Engineer: The target is a bacterial acetyltransferase of the GNAT family: MLIRLFQKQDSDRIAQLFHDTVREVNIRDYSPEQVKAWAPDDLYFTNWTEDCSNNFTYVTEEEGEIIGFAQLETNGHIDCFFCHKDYQRCGVGTRLYRAIEAKALELKIDRLFVEVSITARAFFKSRGFKVVKEQQVACRGEKLTNFVMEKSLAKYLETPDRFVVATFYHFADGSIGVSGR

The starting design is a 92-residue minibinder: SAELMALIRQKMAGFQAIEADLNALKADDSIDPAEKREQVKDQIRYALNALNGIEVDLNSGNFDTPELRRAAAETMRAVKRHQARLEKELAQ

The two are predicted to dock like this:
């Protein structure tokens, strides 16, 4: 299992992974109508390349297959967090979360927050997140219950010089650059 | 590039500082043993987060000279060795 940053050629596989995970894993806790609204038949209901390129998007890969992905925004928001249905107990979520937390500490982000599905709530709780709010969100004619969860990183930011501050840029060609210091 | 490898070396130094803190914590006999075990586990998780970040950089970077490829491969072997050791310790 390999963990890396998103590259734009990953977009088709990420679109498929999102769709299959919502339809086949989240069906455990959501109705068929709800999962269809969340992950519509059109895999490109969103611009995956743009969304993933504009965030810190991590992918896990096994034998050429993308088996998980997760996104961190610079304000501490975790946007997507998905593990392949056949890899739910293989440490994919742990590897993705570690990458998210490491980047957050590098960026001096003191708080992570996420809107968590019923299915994913226990995982984030095990990572030290606490439920702030239960909510109903509108999605393409359906309402889905999720949970706003958050975790403070402030205690780790009181010990400077443990994480090097760096800026990685995703160029339009999918390459990654580093801002000098 | 050479700049990415230099950054990765700085992150490795950061990991070494985290590990030094872990070793100091283990050697501190003034802490209640049950509390010390939990603090050690927390510090191991913090160290594993740092190693995971370095692993992402190594897998995401472009190392276009034989020297850079060798340095990256050597660093990856060290990262994997430390990950295996710390995961085993965390499981205890």
């Amino acid at each position: 299992m390999l963990i890396r940053l998103f590259q734009k050629q990953d977009s088709d596989r990420i679109a498929q992974l999102f769709h299959d995970t919502v339809r086949e894993v989240n069906i455990r806790d959501y109705s068929p109508e709800q999962v269809k609204a969340w992950a519509p038949d059109d895999l490109y209901f969103t611009n995956w390349t743009e969304d993933c390129s504009n965030n810190f998007t991590y992918v896990t890969e096994e034998e050429g297959e993308i088996i998980g992905f997760a996104q961190l925004e610079t304000n501490g928001h975790i946007d997507c967090f998905f593990c392949h249905k056949d890899y739910q107990r293989c440490g994919v979520g742990t590897r993705l979360y570690r990458a998210i937390e490491a980047k957050a500490l590098e960026l001096k982000i003191d708080r992570l927050f996420v809107e968590v599905s019923i299915t994913a709530r226990a995982f984030f709780k095990s990572r030290g997140f606490k439920v702030v709010k239960e909510q109903q969100v509108a999605c393409r004619g359906e309402k889905l219950t999720n949970f706003v969860m958050e975790k403070s990183l402030a205690k780790y930011l009181e010990t400077p010089d443990r994480f090097v501050v760096a800026t990685f840029y995703h160029f339009a060609d999918g390459s990654i650059g580093v801002s000098g210091r | 590039s050479a700049e990415l490898m230099a950054l990765i070396r700085q992150k490795m130094a950061g990991f070494q500082a985290i590990e030094a803190d872990l070793n100091a914590l283990k050697a501190d006999d003034s802490i209640d043993p049950a509390e010390k075990r939990e603090q050690v586990k927390d510090q191991i998780r913090y160290a594993l987060n740092a190693l995971n970040g370095i692993e992402v950089d190594l897998n995401s970077g472009n190392f276009d000279t034989p020297e850079l490829r060798r340095a990256a491969a050597e660093t990856m072997r060290a990262v994997k060795r430390h990950q295996a050791r710390l995961e085993k310790e965390l499981a205890q």

How does it sit on the target?

Analyst: Every structure and outcome here is a computed prediction, with no experimental confirmation. The binder's second helix makes most of the contacts. Its Tyr46 nestles among target Leu105, Tyr156, Arg162 and Phe163, its middle crosses target Arg95, Arg98 and Glu101, and its far end meets the target strand from Leu2 to Leu5. The first helix lies along target Arg162 to Phe168, and the third adds a salt bridge to target Arg98.

Engineer: Binder Asp57 has no steady contact with the target. If we introduce D57L, should we expect the binder to improve?

Analyst: No, expect no meaningful change. The leucine finds no steady partner either, which may explain it, although the pose shifts. The starting design stays.

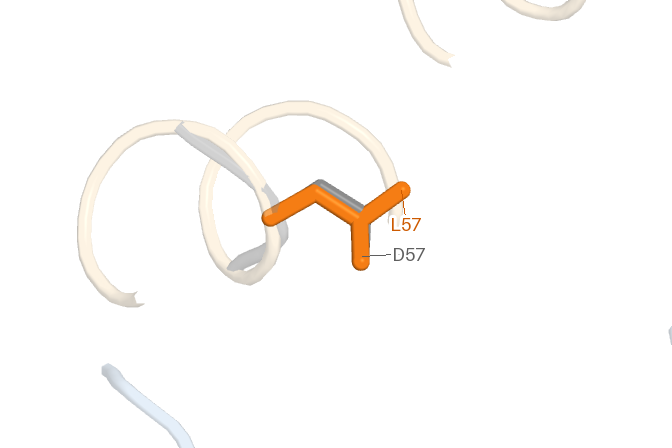
D57L, with the old binder laid onto the new pose, the old side chain gray and the new one orange; target residues, blue in close-ups, are too distant to appear here. Here and below, any dashes link polar atoms that lie close in one sampled model; the text follows the consensus of the predictions, so the two can differ.

Engineer: Binder Ile18 rests against target Arg162 and Phe163. What is the expected affinity change for the I18K mutant?

Analyst: None to speak of is predicted, so it isn't kept. The lysine only grazes target Asp161, suggesting that the isoleucine's packing is dispensable.

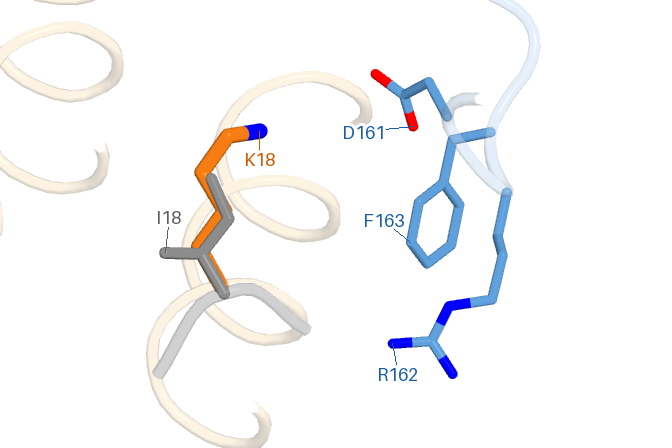
I18K with target Asp161, Arg162 and Phe163.

Engineer: Binder Glu55 touches target Ile3 and forms a salt bridge with target Arg95. Would you estimate that E55W strengthens, weakens or preserves binding?

Analyst: Weakens it greatly, by this estimate. The mutant cannot be placed reliably on the target. Tryptophan cannot form that salt bridge, and its bulk may be hard to fit beside the strand.

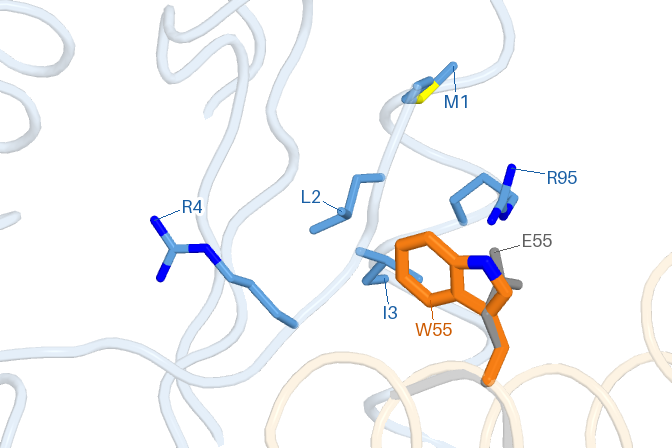
E55W laid onto the earlier pose, with target Ile3, Arg4 and Arg95.

Engineer: Next to Glu55, binder Val56 sits against target Ile3, Arg4 and Tyr58. What happens if we go with E55Y and V56A together?

Analyst: Predicted binding gets much weaker, with no dependable pose. Again an aromatic ring replaces the acid, so the lost salt bridge is a plausible cause, but shrinking the valine could also contribute.

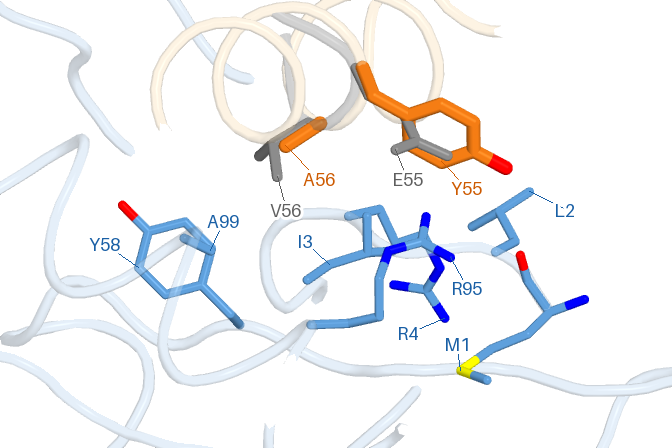
E55Y and V56A laid onto the earlier pose, with target Ile3, Arg4, Tyr58 and Arg95.

Engineer: Binder Asn59 and Ser60 hydrogen-bond to the backbone of target Ile3 and Leu5, respectively. How does a mutant with N59M and S60E bind compared with the best design so far?

Analyst: It is predicted to bind far more weakly, and its placement is uncertain. An exposed strand backbone suits small hydrogen-bonding side chains, and neither new side chain can donate a hydrogen bond. That may be the trouble, though the two effects can't be separated.

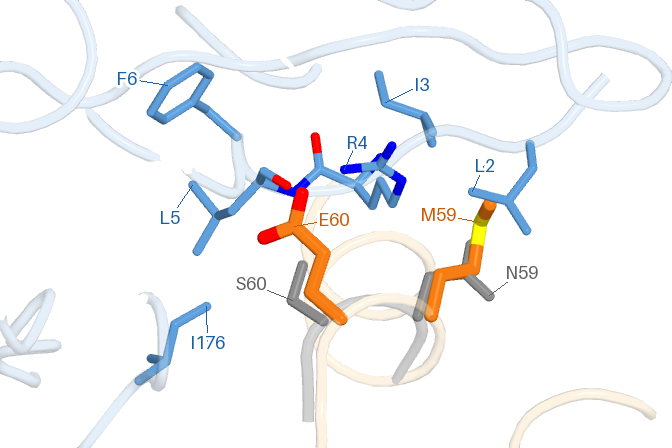
N59M and S60E laid onto the earlier pose, with target Leu2, Ile3, Arg4 and Leu5.

Engineer: Binder Gln10 touches target Val164, and binder Leu48 leans on target Arg98. What do you predict for complex formation with Q10L and L48E?

Analyst: It is predicted to be disfavoured. Binder Glu48 gains a salt bridge to target Arg98, but binder Leu10 has no steady contact and the pose shifts. Binder Lys11 and Asp42 lose their salt bridges to target Glu106 and Lys155. Those losses may outweigh the gain, but neither mutation can be blamed alone.

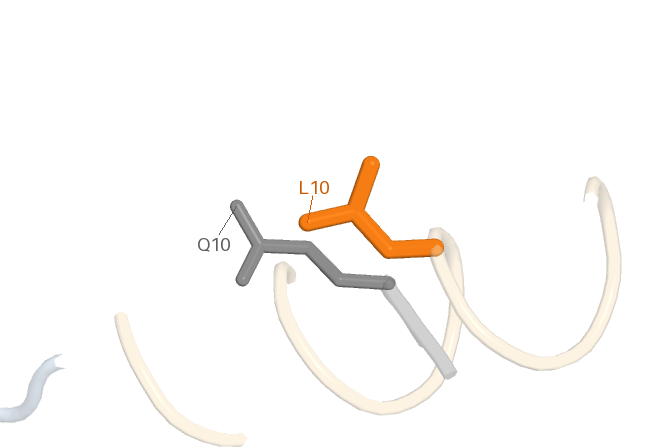
Q10L, with the old binder laid onto the new pose and no target residue near enough to draw.

Engineer: Binder Tyr46 contacts target Leu105, Tyr156, Arg162 and Phe163, while binder Gly53 just brushes target Ala102. Should we expect improvement from Y46L with G53R?

Analyst: No, expect a steep decline, with no trustworthy pose. Leucine may fill the tyrosine's site poorly, arginine may be too large so near the target helix, or both.

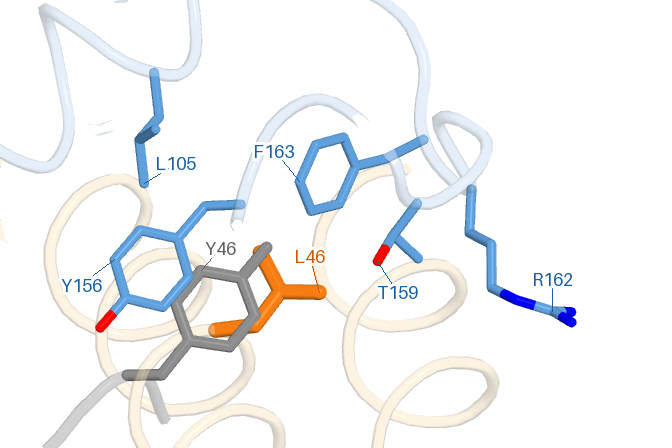
Y46L with target Leu105, Tyr156, Arg162 and Phe163.

Engineer: Back to binder Leu48, against target Arg98, and binder Asp57, with no steady partner. What affinity change is expected for L48Q with D57F?

Analyst: A large predicted decrease, without a reliable pose to explain it. Both mutants that replace Leu48 fare worse, hinting that its packing matters, but each carries a second mutation.

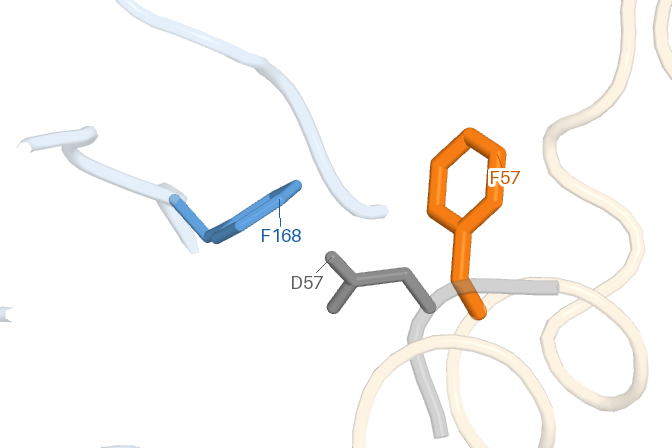
D57F laid onto the earlier pose, with target Phe168.

Engineer: Take binder Asn59 and Ser60 again, with their hydrogen bonds to the target strand. What is your best estimate for N59E with S60A?

Analyst: Binding weakens sharply, by this estimate, and no clear pose emerges. Alanine lacks the serine's hydroxyl and glutamate lacks the asparagine's amide. As with the earlier pair, the design probably depends on at least one of those hydrogen bonds.

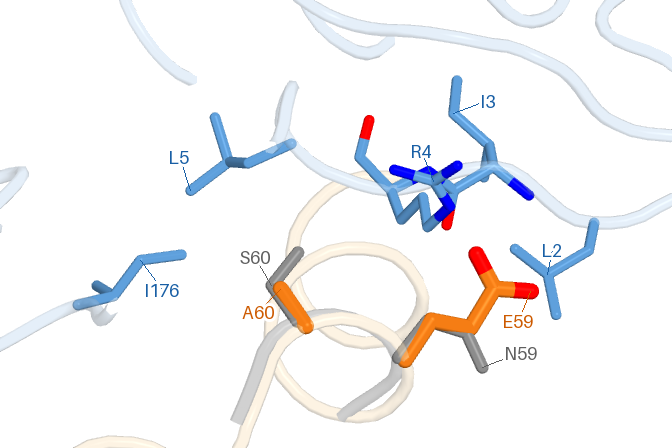
N59E and S60A laid onto the earlier pose, with target Leu2, Ile3, Arg4 and Leu5.

Engineer: Binder Gly14, in the first helix, scarcely reaches target Asp161 and Arg162. What happens to binding with G14N?

Analyst: Nothing really; it's predicted to be roughly unchanged. The asparagine settles against target Arg162 and Phe163, but binder Ile18, Tyr46 and Ala50 each lose a contact with that loop, so the changes may cancel.

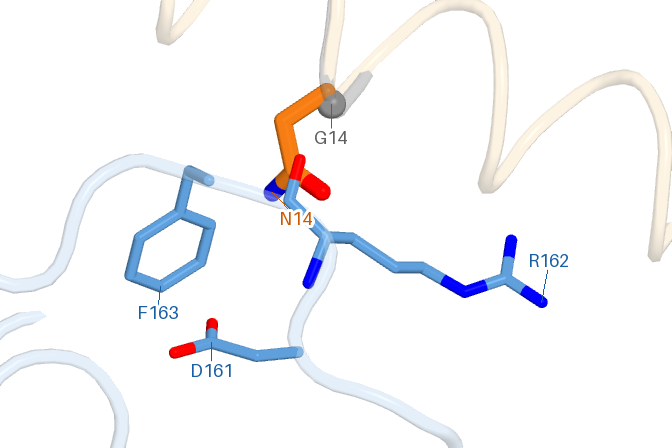
G14N with target Asp161, Arg162 and Phe163.

Engineer: So the starting design still stands, with its Ile18 against target Arg162 and Phe163. How does the I18Y mutant compare?

Analyst: It is modelled to bind more weakly. The new tyrosine touches only target Phe163, and binder Tyr46 loses contact with target Arg162. The tolerated lysine mutant loses that contact too, so a rigid ring may simply be harder to accommodate than a flexible chain.

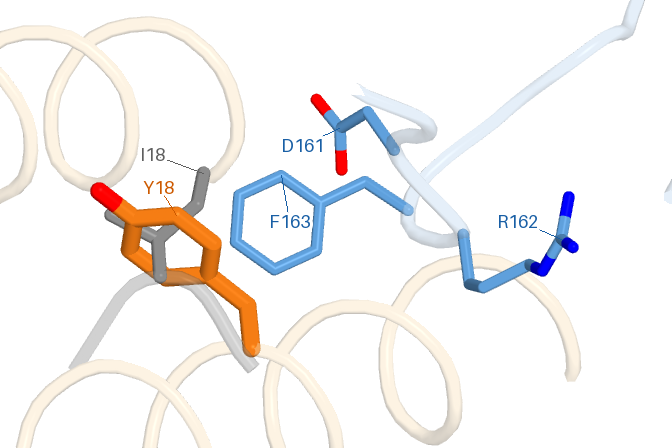
I18Y with target Asp161, Arg162 and Phe163.

Engineer: Binder Arg45, in the second helix, makes no lasting target contact. Predict the effect of R45E on complex formation.

Analyst: It is predicted to be strongly favoured, and this mutant becomes the best design so far. The glutamate forms salt bridges with target Arg98 and Arg127. Replacing a positive charge with a negative one beside two arginines probably turns repulsion into attraction. The gain comes despite some lost packing on target Phe163.

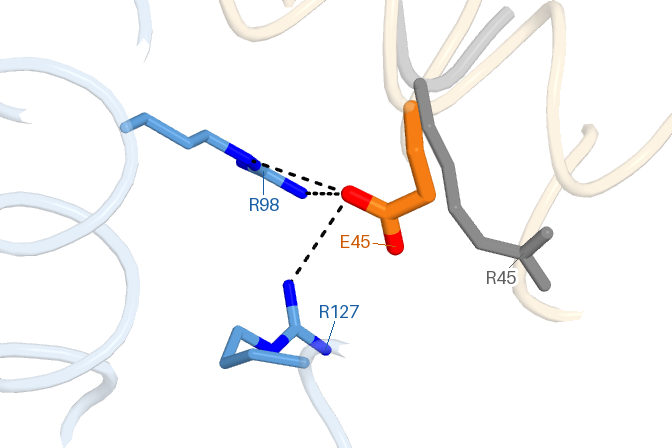
R45E with target Arg98 and Arg127.

Engineer: With R45E carried forward, binder Ala17 lies against target Arg162. If we add A17G, should we expect an improvement?

Analyst: No, expect about the same, so the alanine stays. Glycine hardly reaches target Arg162, while binder Ile18, Tyr46 and Ala50 regain contact with target Phe163, perhaps compensating.

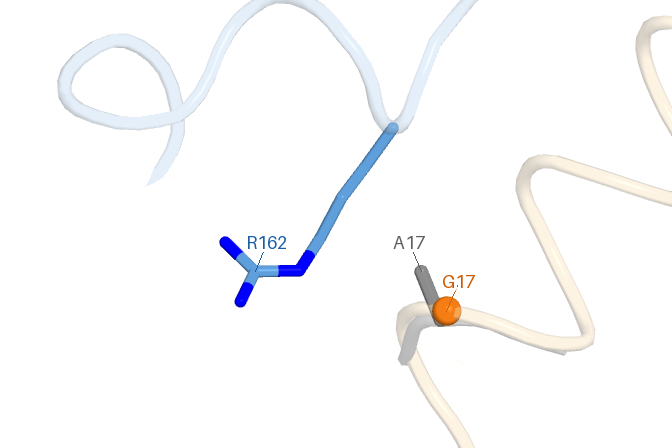
A17G with target Arg162.

Engineer: In the best design so far, Ala50 has no steady contact and Gly53 skims target Ala102. What is the expected affinity change for A50S with G53S?

Analyst: A predicted increase, and both join R45E. Binder Ser50 lies against target Phe163, binder Ser53 hydrogen-bonds to target Glu106, and binder Tyr46 touches target Phe163 again. Serine seems small enough to fit this close approach while offering a hydroxyl, though neither mutation can take the credit alone.

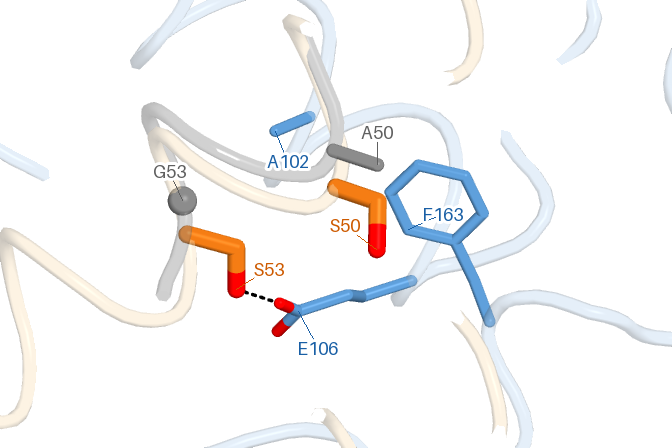
A50S and G53S with target Ala102, Glu106 and Phe163.

Engineer: Binder Tyr46 now contacts target Leu105, Tyr156, Arg162 and Phe163. Does Y46A strengthen, weaken or preserve binding, in your estimate?

Analyst: Weakens it greatly, by this estimate, so the tyrosine stays. Alanine makes only glancing contact with target Phe163, and the pose shifts. This single mutation isolates the position, and suggests that the large ring anchors the helix by filling space that alanine leaves empty.

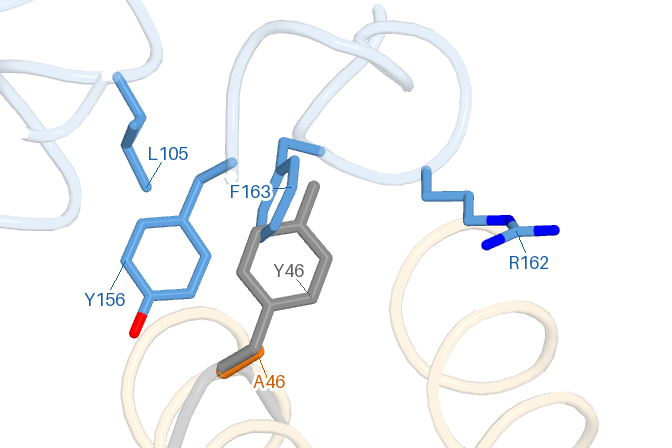
Y46A with target Leu105, Tyr156, Arg162 and Phe163.

Engineer: Binder Asn49 hydrogen-bonds to target Glu101 and also touches target Ala102 and Phe163. What happens if we go with N49T?

Analyst: Predicted binding improves, and the mutation is kept. Threonine gives up the hydrogen bond but touches the same residues, and its methyl group may suit this partly nonpolar patch. Elsewhere, binder Asn52 regains a hydrogen bond to target Arg95, and binder Leu4 and Asp57 reach target Phe168, which could also help.

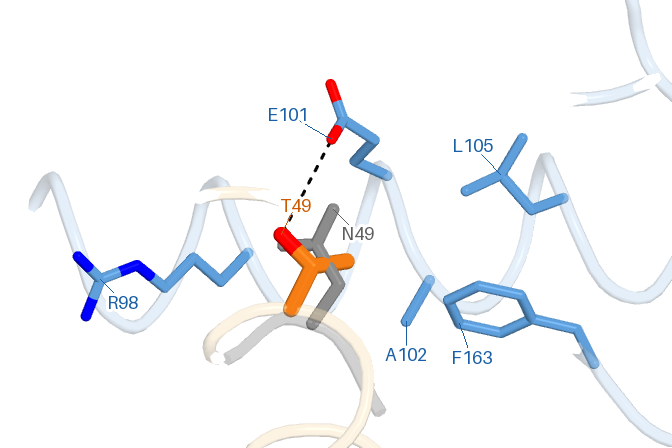
N49T with target Glu101, Ala102 and Phe163.

Engineer: Which design is best overall?

Analyst: The one carrying R45E, N49T, A50S and G53S, predicted to bind far better than the start and with a confidently modelled interface: SAELMALIRQKMAGFQAIEADLNALKADDSIDPAEKREQVKDQIEYALTSLNSIEVDLNSGNFDTPELRRAAAETMRAVKRHQARLEKELAQ

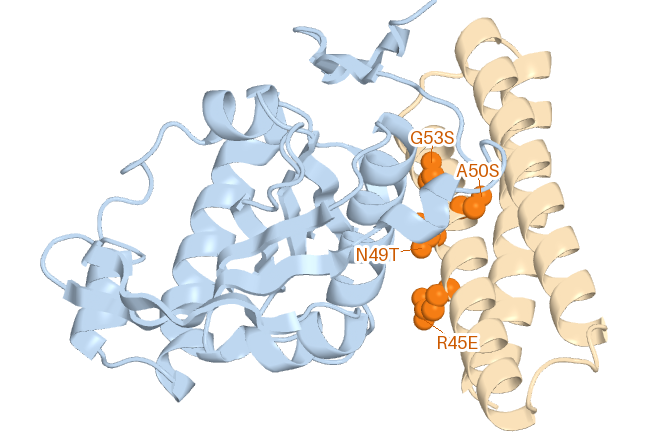
The final complex, with the target pale blue, the binder pale orange and the side chains changed by R45E, N49T, A50S and G53S as orange spheres.

Engineer: What does this target want from a binder?

Analyst: The predictions favour an interface carried by the binder's second helix, with acids facing the target's basic residues: binder Glu45 toward target Arg98 and Arg127, and binder Glu55 toward target Arg95. On the binder, they also favour a large aromatic anchor at Tyr46, a compact threonine at 49, and small serines at 50 and 53, judged as a pair. Polar Asn59 and Ser60 suit the target strand's backbone, and nonpolar Leu48 and Val56 look worth keeping, though that evidence all comes from double mutants.

They argue against aromatic rings at binder positions 18 and 55, shrinking Tyr46, and replacing the strand-binding pair. Nor is a new salt bridge enough on its own: the mutant with binder Glu48 gains one, but shifts its pose, loses others and is predicted to bind more weakly.